The site on this GIY-YIG nuclease family protein from Flavobacteriaceae poses a problem of mixed chemistry. Aromatic and aliphatic side chains lie among charged residues and accessible backbone groups, so a binder has to cover greasy surface without stranding polar atoms. Our binder is a 126-residue nanobody (VHH). Nothing here is measured: every structure and every effect on binding is a prediction.

Target sequence: MNFYVYIISNKKMGTIYIGYTNDLKKRMYRHKRGAGSKFASKYNLNLLVYYEKFKFPMPAIKREKQLKKWNRNWKINLINDFNPNWEDLTYFFD

Starting nanobody: EVQLVESGGGLVQPGGSLRLSCAASGFTFDDNDVIHWVRRAPGKGEELVARIHLDPGLTYYADSVKGRFTISADISKNTAYLQMNSLRVEDTAVYYCARSIHGPYSQGPGPPERHWGQGTLVTVSS

A model of the two together, with the target as the first chain:
């Protein structure tokens, strides 16, 4: 079983939201339907632009908390290094 | 201890092909790792050539190399590759492999920490 810390957005360099899940396919389905979180729904955050994969839940939870404390530029640096075009990565989980 | 070693560079004619290898030692590539190929031509700055996220295999290429270069990795061999086809004189550069650390081993704010290899020279000339 894999655990994920992920970032969703509405466009390149757009508003971002950081989440944690053990089922990224199901979680993205909920986000795309506006059922993921109130913040994600309000800003129409439907693009999976970044994620990190973990074998255990505790490292993932710690990482999520760490990233949520980072300023925007630091999170943008992660996304740009990983996915410079901010492509929607959900198709890798179909 | 941690080392990336590039190989496969050399002299080739325009239109030719080369395959660069980047072997890791002192660590094992992780699913979260991003591997970059960066080149530096004489008198020029760094140019990102290609990038791959090892899982799920998401790739990125500079416009100057799209359709001609292919980045890949074999985690079981702890090695990344850059296949360079239809080489042009402007591809002449020292090619560097770099690894960006993501996930549980990424500790600080700012740009992801990178480990660099020593570089391998590619010369495209008649």
């Amino acid at each position: 079983m894999n655990f994920y810390v992920y970032i969703i957005s509405n466009k390149k360099m757009g508003t971002i939201y950081i989440g944690y899940t053990n089922d990224l396919k199901k979680r993205m389905y909920r986000h795309k339907r506006g059922a993921g979180s109130k913040f994600a729904s309000k800003y129409n955050l439907n693009l999976l632009v970044y994620y990190e994969k973990f074998k255990f839940p505790m490292p993932a939870i710690k990482r999520e908390k760490q990233l949520k404390k980072w300023n925007r530029n630091w999170k943008i640096n992660l996304i740009n290094d990983f996915n410079p075009n901010w492509e929607d990565l959900t198709y890798f989980f179909d | 201890e941690v080392q990336l070693v590039e190989s496969g560079g050399g002299l080739v004619q325009p239109g030719g092909s080369l395959r660069l290898s980047c072997a890791a030692s002192g660590f094992t590539f992780d699913d979260n790792d991003v591997i970059h190929w960066v080149r530096r031509a004489p008198g020029k700055g760094e140019e990102l050539v290609a990038r791959i996220h090892l899982d799920p295999g998401l790739t990125y290429y500079a416009d100057s190399v799209k359709g001609r270069f292919t980045i890949s990795a074999d985690i079981s061999k702890n090695t990344a590759y850059l296949q360079m086809n239809s080489l042009r004189v402007e591809d002449t550069a020292v090619y560097y492999c770099a690894r960006s650390i993501h996930g549980p081993y990424s500790q600080g704010p700012g740009p992801p920490e990178r480990h660099w290899g020593q570089g391998t020279l590619v010369t495209v000339s008649s």

Numbering runs sequentially along each chain, without an antibody scheme. At the start, the nanobody's CDR2 lies across target Y51, F82, L89 and F92, while its D31 and D55 form salt bridges with target K53. CDR3 reaches target Y50, F54, R63 and W74, among others. Each variant is made from the best design so far, the working design, and compared with it.

## Variant 1: S106G

Variant S106G behaves in the model as a binder roughly equivalent to the starting design. S106 in CDR3 hydrogen-bonds through its backbone to target R63, whereas the glycine holds no steady contact. Binder D55 meanwhile gains packing on target Y51. The bond to R63 seems dispensable here, but with no overall gain, the serine stays.

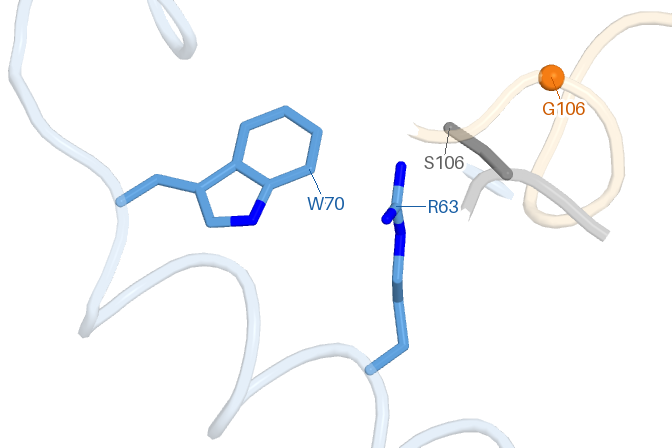
S106G beside target R63 and W70, with the old side chain in gray, the new residue in orange and target residues in blue. In every panel, a dashed line is a polar contact in that particular model; some don't hold up in repeat predictions, and the text doesn't count them.

## Variant 2: S100F/P112L

What S100F/P112L does, basically, is reduce predicted binding. In CDR3, S100 has no lasting target contact and P112 rests against target D81. The variant cannot be placed reliably on the target, so there are no new contacts to read. Either larger side chain might disturb the loop, and neither is kept.

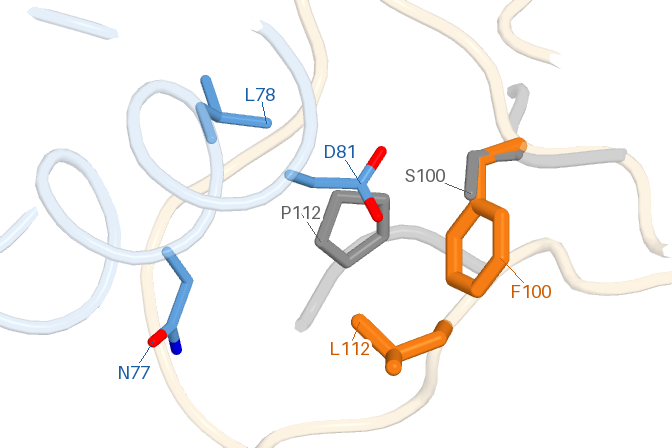
S100F/P112L laid onto the earlier pose, with target N77, L78 and D81.

## Variant 3: L58E/G110E

The binder with L58E/G110E is predicted to underperform the working design by a wide margin. L58 in CDR2 sits against target F82, N83, L89 and F92, while G110 in CDR3 has no regular partner. No trustworthy complex emerges. Burying a carboxylate in that largely hydrophobic patch is a plausible cost, although G110E may contribute too.

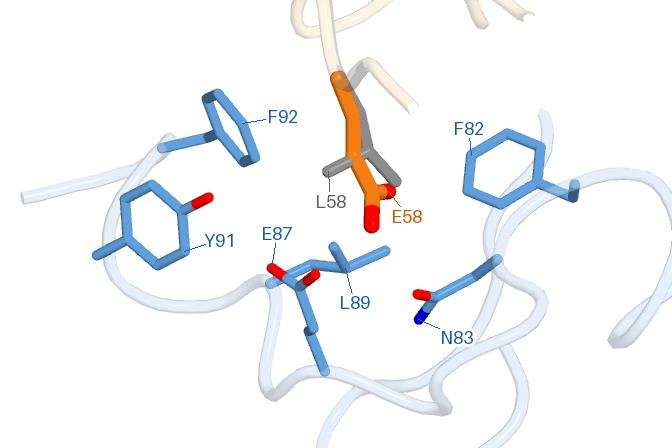
L58E laid onto the earlier pose, among target F82, N83, E87, L89, Y91 and F92.

## Variant 4: H102N/G103R

Given H102N/G103R, the variant is expected to fall short of the working design in binding the target. H102 in CDR3 lies against target Y50 and F82, and G103 just grazes target E52. The variant's placement is uncertain. Asparagine gives up a ring beside aromatic partners, and arginine adds bulk where there was none, so either could be responsible.

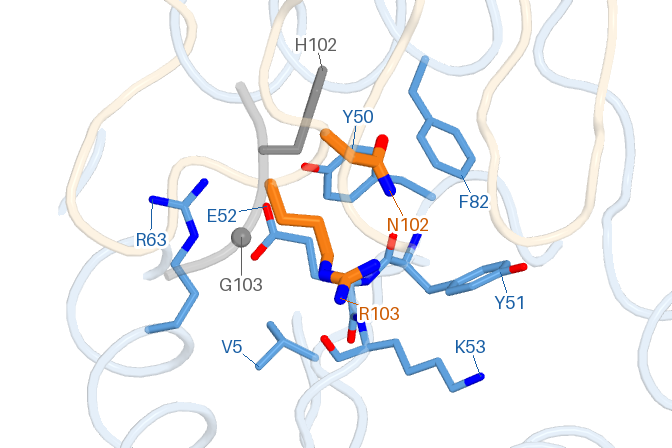
H102N/G103R laid onto the earlier pose, with target residues including Y50, E52, R63 and F82.

## Variant 5: N32D/R51W

In terms of predicted binding, N32D/R51W is a long step backward from the working design. N32 in CDR1 makes no steady contact, but R51 in CDR2 hydrogen-bonds to the backbone of target D81 and leans on target P84. The variant finds no convincing binding mode. A rigid indole may be unable to mimic arginine's flexible reach, though the effect of N32D cannot be separated out.

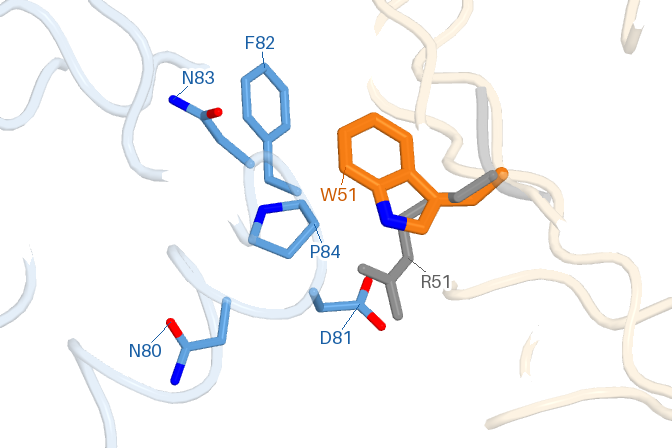
R51W laid onto the earlier pose, beside target N80 through P84.

## Variant 6: P112S/R114L

P112S/R114L is expected to leave binding about as it is. Serine loses the proline's contact with target D81, and binder position 114 has no steady partner as either arginine or leucine. This end of CDR3 appears to contribute little directly. The starting sequence remains the working design.

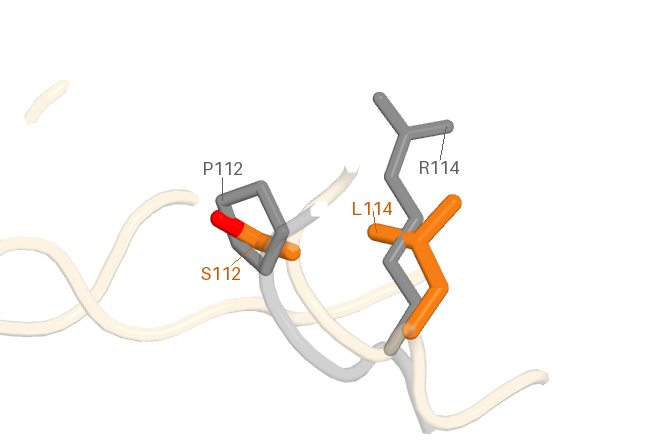
P112S/R114L with the old binder laid onto the new pose and no target residue close enough to draw.

## Variant 7: N32Y/P56I

Variant N32Y/P56I behaves in the model as an improved binder. Y32 lies against target K53, where the asparagine had no stable contact. I56 keeps the proline's contacts with target Y51 and F92 and extends to F93. A ring along a lysine's methylenes and an aliphatic group among aromatics can both bury nonpolar surface, so either may supply the gain. Both mutations enter the working design.

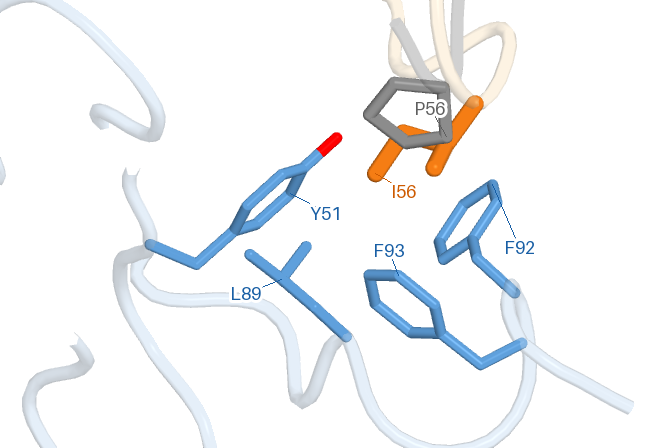
P56I among target Y51, L89, F92 and F93.

## Variant 8: L58Y/H102F

What L58Y/H102F does is sharply reduce predicted binding. Beforehand, L58 fills the patch between target F82 and F92, and H102 combines packing on target Y50 and F82 with a hydrogen bond to the backbone of target Y51. The variant has no dependable pose. Phenylalanine cannot make that side-chain hydrogen bond, and tyrosine may be too large for the leucine's place.

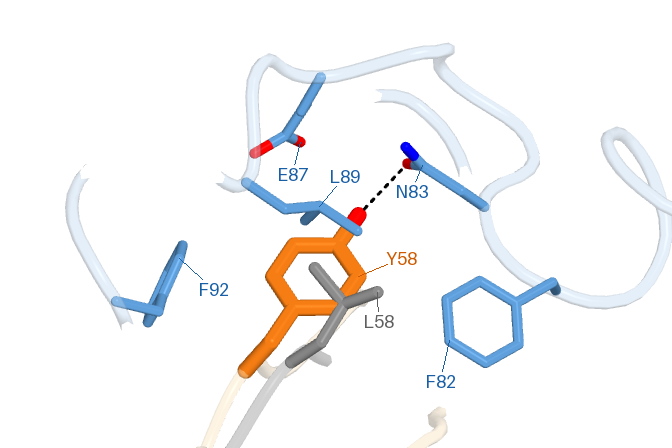
L58Y with target F82, N83, E87, L89 and F92.

## Variant 9: R51K/G110K

The binder with R51K/G110K is predicted to outbind the working design. K51 preserves the hydrogen bond to the backbone of target D81 and recovers packing on target P84, which the arginine no longer makes in the working design. K110 has no persistent target contact. Lysine may fit position 51 better, but an indirect effect of K110 on loop shape or charge is also possible. Both are carried forward.

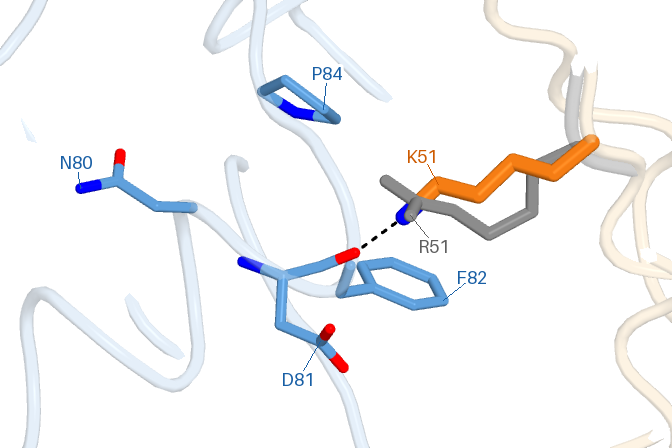
R51K beside target N80, D81, F82 and P84.

## Variant 10: Y32N/S106R

Given Y32N/S106R, the variant is expected to bind about as well as the working design. Reverting Y32 removes its packing on target K53 and its hydrogen bond to that residue's backbone. Where S106 only brushes target R63, R106 makes a backbone hydrogen bond to it, lies on target L78 and forms a salt bridge with target D81. Binder H53 also gains packing on target Y51, and binder Q107 a hydrogen bond to target Q66. Gains and losses may cancel, and neither mutation is kept.

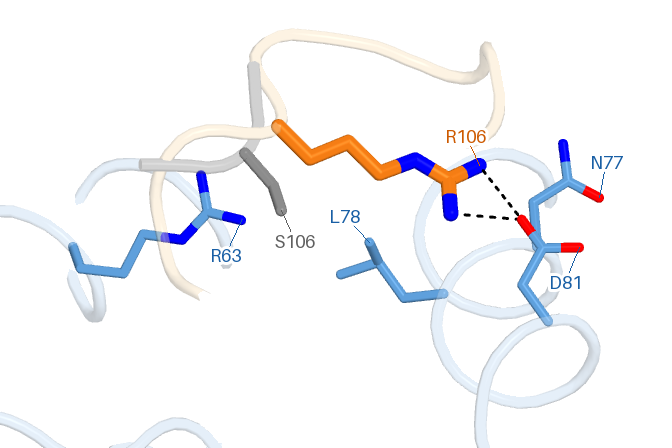
S106R with target R63, N77, L78 and D81.

## Variant 11: L58Y

In terms of computed binding, L58Y alone is a large step backward. The tyrosine hydrogen-bonds to target N83 and E87 and still touches L89 and F92, but loses target F82. Binder K51 and D55 pick up contacts elsewhere, yet target K53 loses both the packing from Y32 and the salt bridge from D55. The larger ring seems to shift the interface at a cost its new hydrogen bonds do not repay.

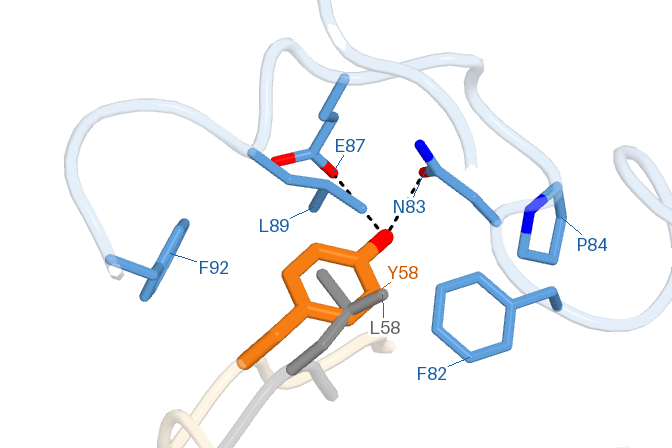
L58Y among target F82, N83, P84, E87, L89 and F92.

## Variant 12: L58N

L58N is expected to weaken binding. Asparagine retains target L89 and F92 but lets go of F82 and N83. New packing by binder H53 on target Y51 and binder Y60 on target N85 does not make up the difference. The amide branches as leucine does, but is probably too small and polar for this patch.

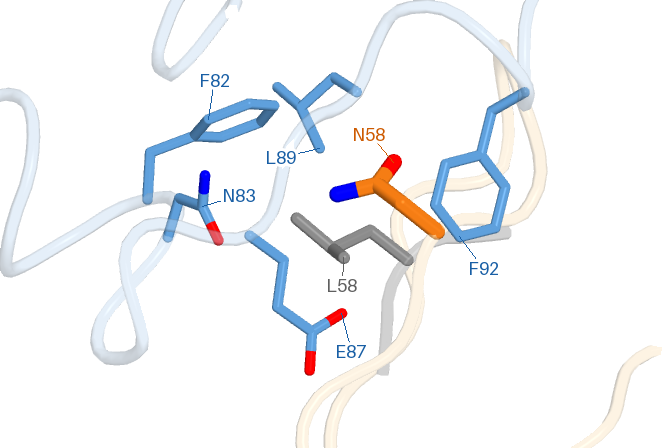
L58N with target F82, N83, E87, L89 and F92.

## Variant 13: P109I

Variant P109I is modelled as a binder about equivalent to the working design. P109 in CDR3 rests on target W74, while isoleucine only skims W74 and L78. That suggests some tolerance at this position, but no advantage to the change, so the proline stays.

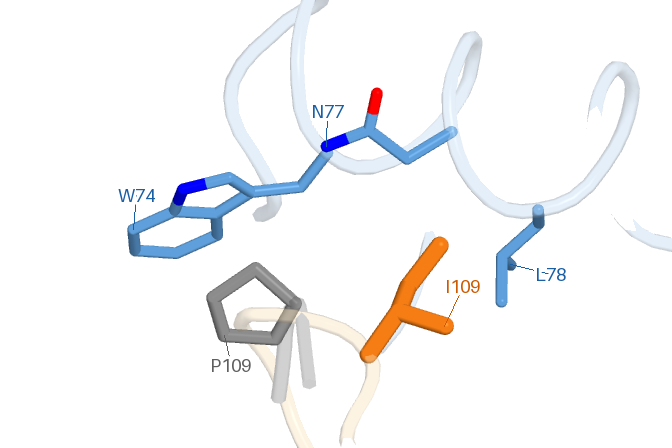
P109I beside target W74, N77 and L78.

## Variant 14: Q107D

What Q107D does, basically, is boost predicted binding. The glutamine hardly reaches target W70, whereas aspartate hydrogen-bonds to it and sits against target Q66. Nearby, binder Y105 takes over from P104 on target F54, packs against target E52 and hydrogen-bonds to the backbone of target K53. A short carboxylate is a good acceptor for an indole NH, and it may also help seat CDR3. D107 joins the working design.

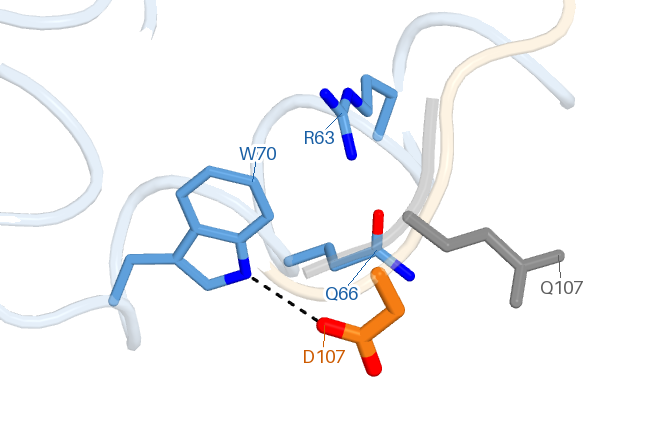
Q107D with target R63, Q66 and W70.

## Variant 15: L58N/P109K

The binder with L58N/P109K underperforms the working design in the prediction. N58 again loses target F82 and N83, while K109 maintains contact with target W74. Binder Y32 and Y105 lose their hold on target K53, and Y105 leaves target E52, although binder H53, P104 and G108 gain contacts. Since L58N is unfavorable by itself, it is the likelier cause.

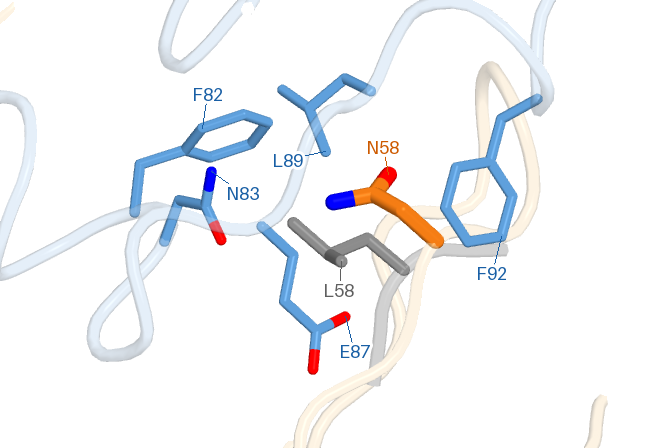
L58N surrounded by target F82, N83, E87, L89 and F92.

## Variant 16: L58I/Y105K

Given L58I/Y105K, the variant is expected to fall far short of the working design in binding. Of the leucine's partners, isoleucine keeps only target N83. K105 loses the tyrosine's contacts with target E52, K53, F54 and R63, and binder S106 and D107 also come away, while P104 returns to target F54. Both CDR2 and CDR3 suffer, so the damage cannot be assigned to one mutation.

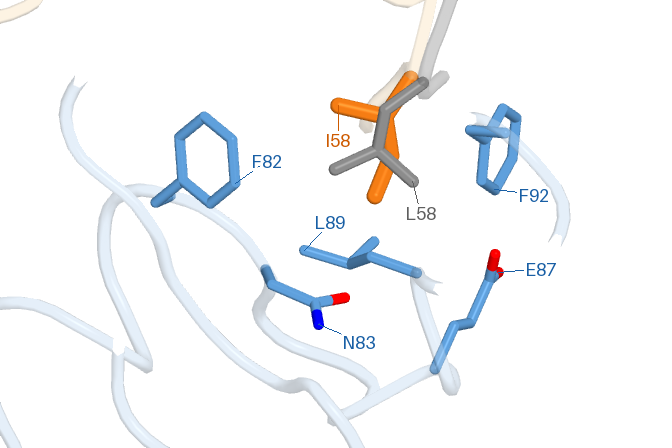
L58I with target F82, N83, E87, L89 and F92.

## Variant 17: Y32Q

In terms of predicted binding, Y32Q is a step backward from the working design. Glutamine makes only glancing contact with target K53, where the tyrosine packs. Binder Y105 also loses target E52, K53 and F54, with P104 moving back onto F54. The ring at 32 therefore appears useful in itself, and may help support Y105 on the same target strand.

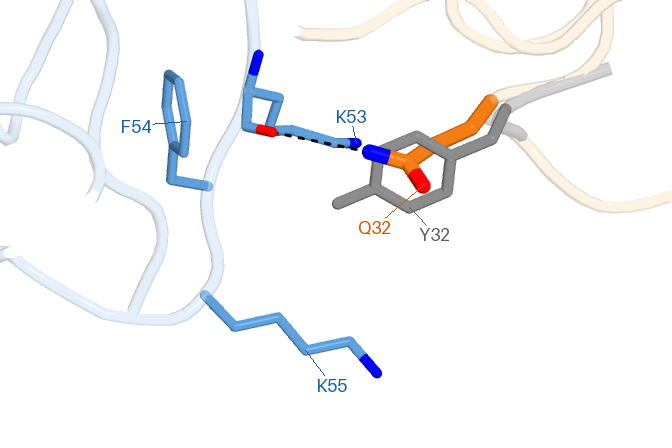
Y32Q beside target K53, F54 and K55.

## Variant 18: L58V

L58V is expected to weaken binding severely. Valine still meets target L89 and F92 but no longer F82 or N83. Hydrophobicity alone seems insufficient without leucine's reach. Asparagine keeps the same partners at a smaller cost, a difference these contacts do not explain.

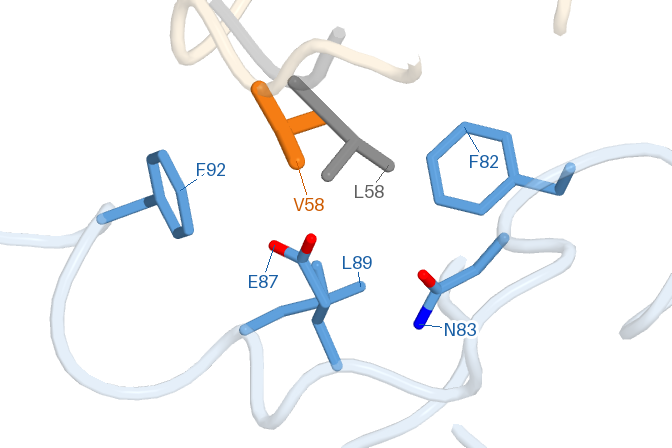
L58V among target F82, N83, E87, L89 and F92.

## Variant 19: I56N

Variant I56N behaves in the model as a badly compromised binder. Asparagine stays on target F92, trades packing on target Y51 for a hydrogen bond, and loses target F93. Binder Y32 also slips off target K53. A polar bond appears to be a poor exchange for nonpolar coverage of this aromatic cluster, and I56 stays.

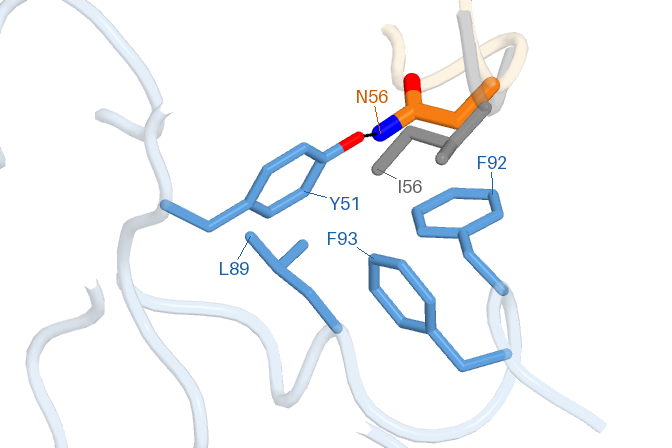
I56N with target Y51, L89, F92 and F93.

## The final design and what the target wants

The best design overall is variant 14, which carries N32Y/R51K/P56I/Q107D/G110K and is predicted to bind far better than the start, with a confidently modelled interface.

Final nanobody: EVQLVESGGGLVQPGGSLRLSCAASGFTFDDYDVIHWVRRAPGKGEELVAKIHLDIGLTYYADSVKGRFTISADISKNTAYLQMNSLRVEDTAVYYCARSIHGPYSDGPKPPERHWGQGTLVTVSS

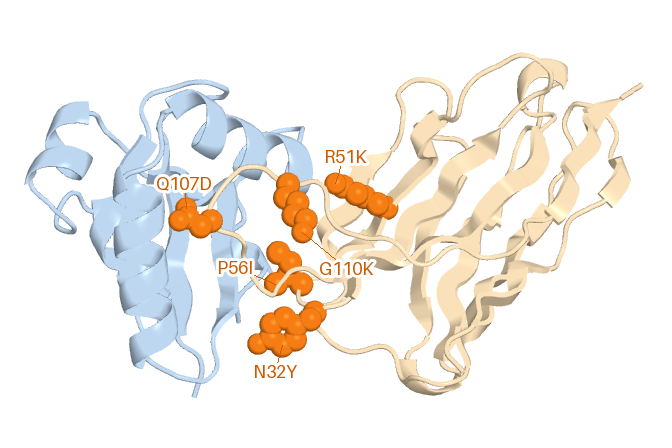
The whole final complex, with the target in pale blue, the binder in pale orange and the side chains that differ from the start as orange spheres.

Above all, the predictions favor well-fitted aliphatic side chains in CDR2. Binder position 58 wants leucine against target F82, N83, L89 and F92: tyrosine, asparagine and valine each do worse alone, and glutamate and isoleucine appear only in much poorer pairs. Position 56 favors isoleucine across target Y51, F92 and F93, and a polar amide there is costly.

Around that core, the models favor tyrosine at binder position 32 on target K53, flanked by the binder's D31 and D55, whose salt bridges are never tested by mutating them. Position 51 suits a flexible donor such as lysine for the backbone of target D81, and position 107 favors aspartate beside target Q66 and W70. Binder H102 and Y105 combine ring packing with hydrogen bonds to the target backbone and look worth preserving, although that evidence comes from paired mutations.

Binder positions 106, 109, 112 and 114 tolerate some substitutions without a predicted gain. The trade to avoid is giving up close nonpolar packing at 56 or 58 for extra polar contacts, which never pays in these predictions.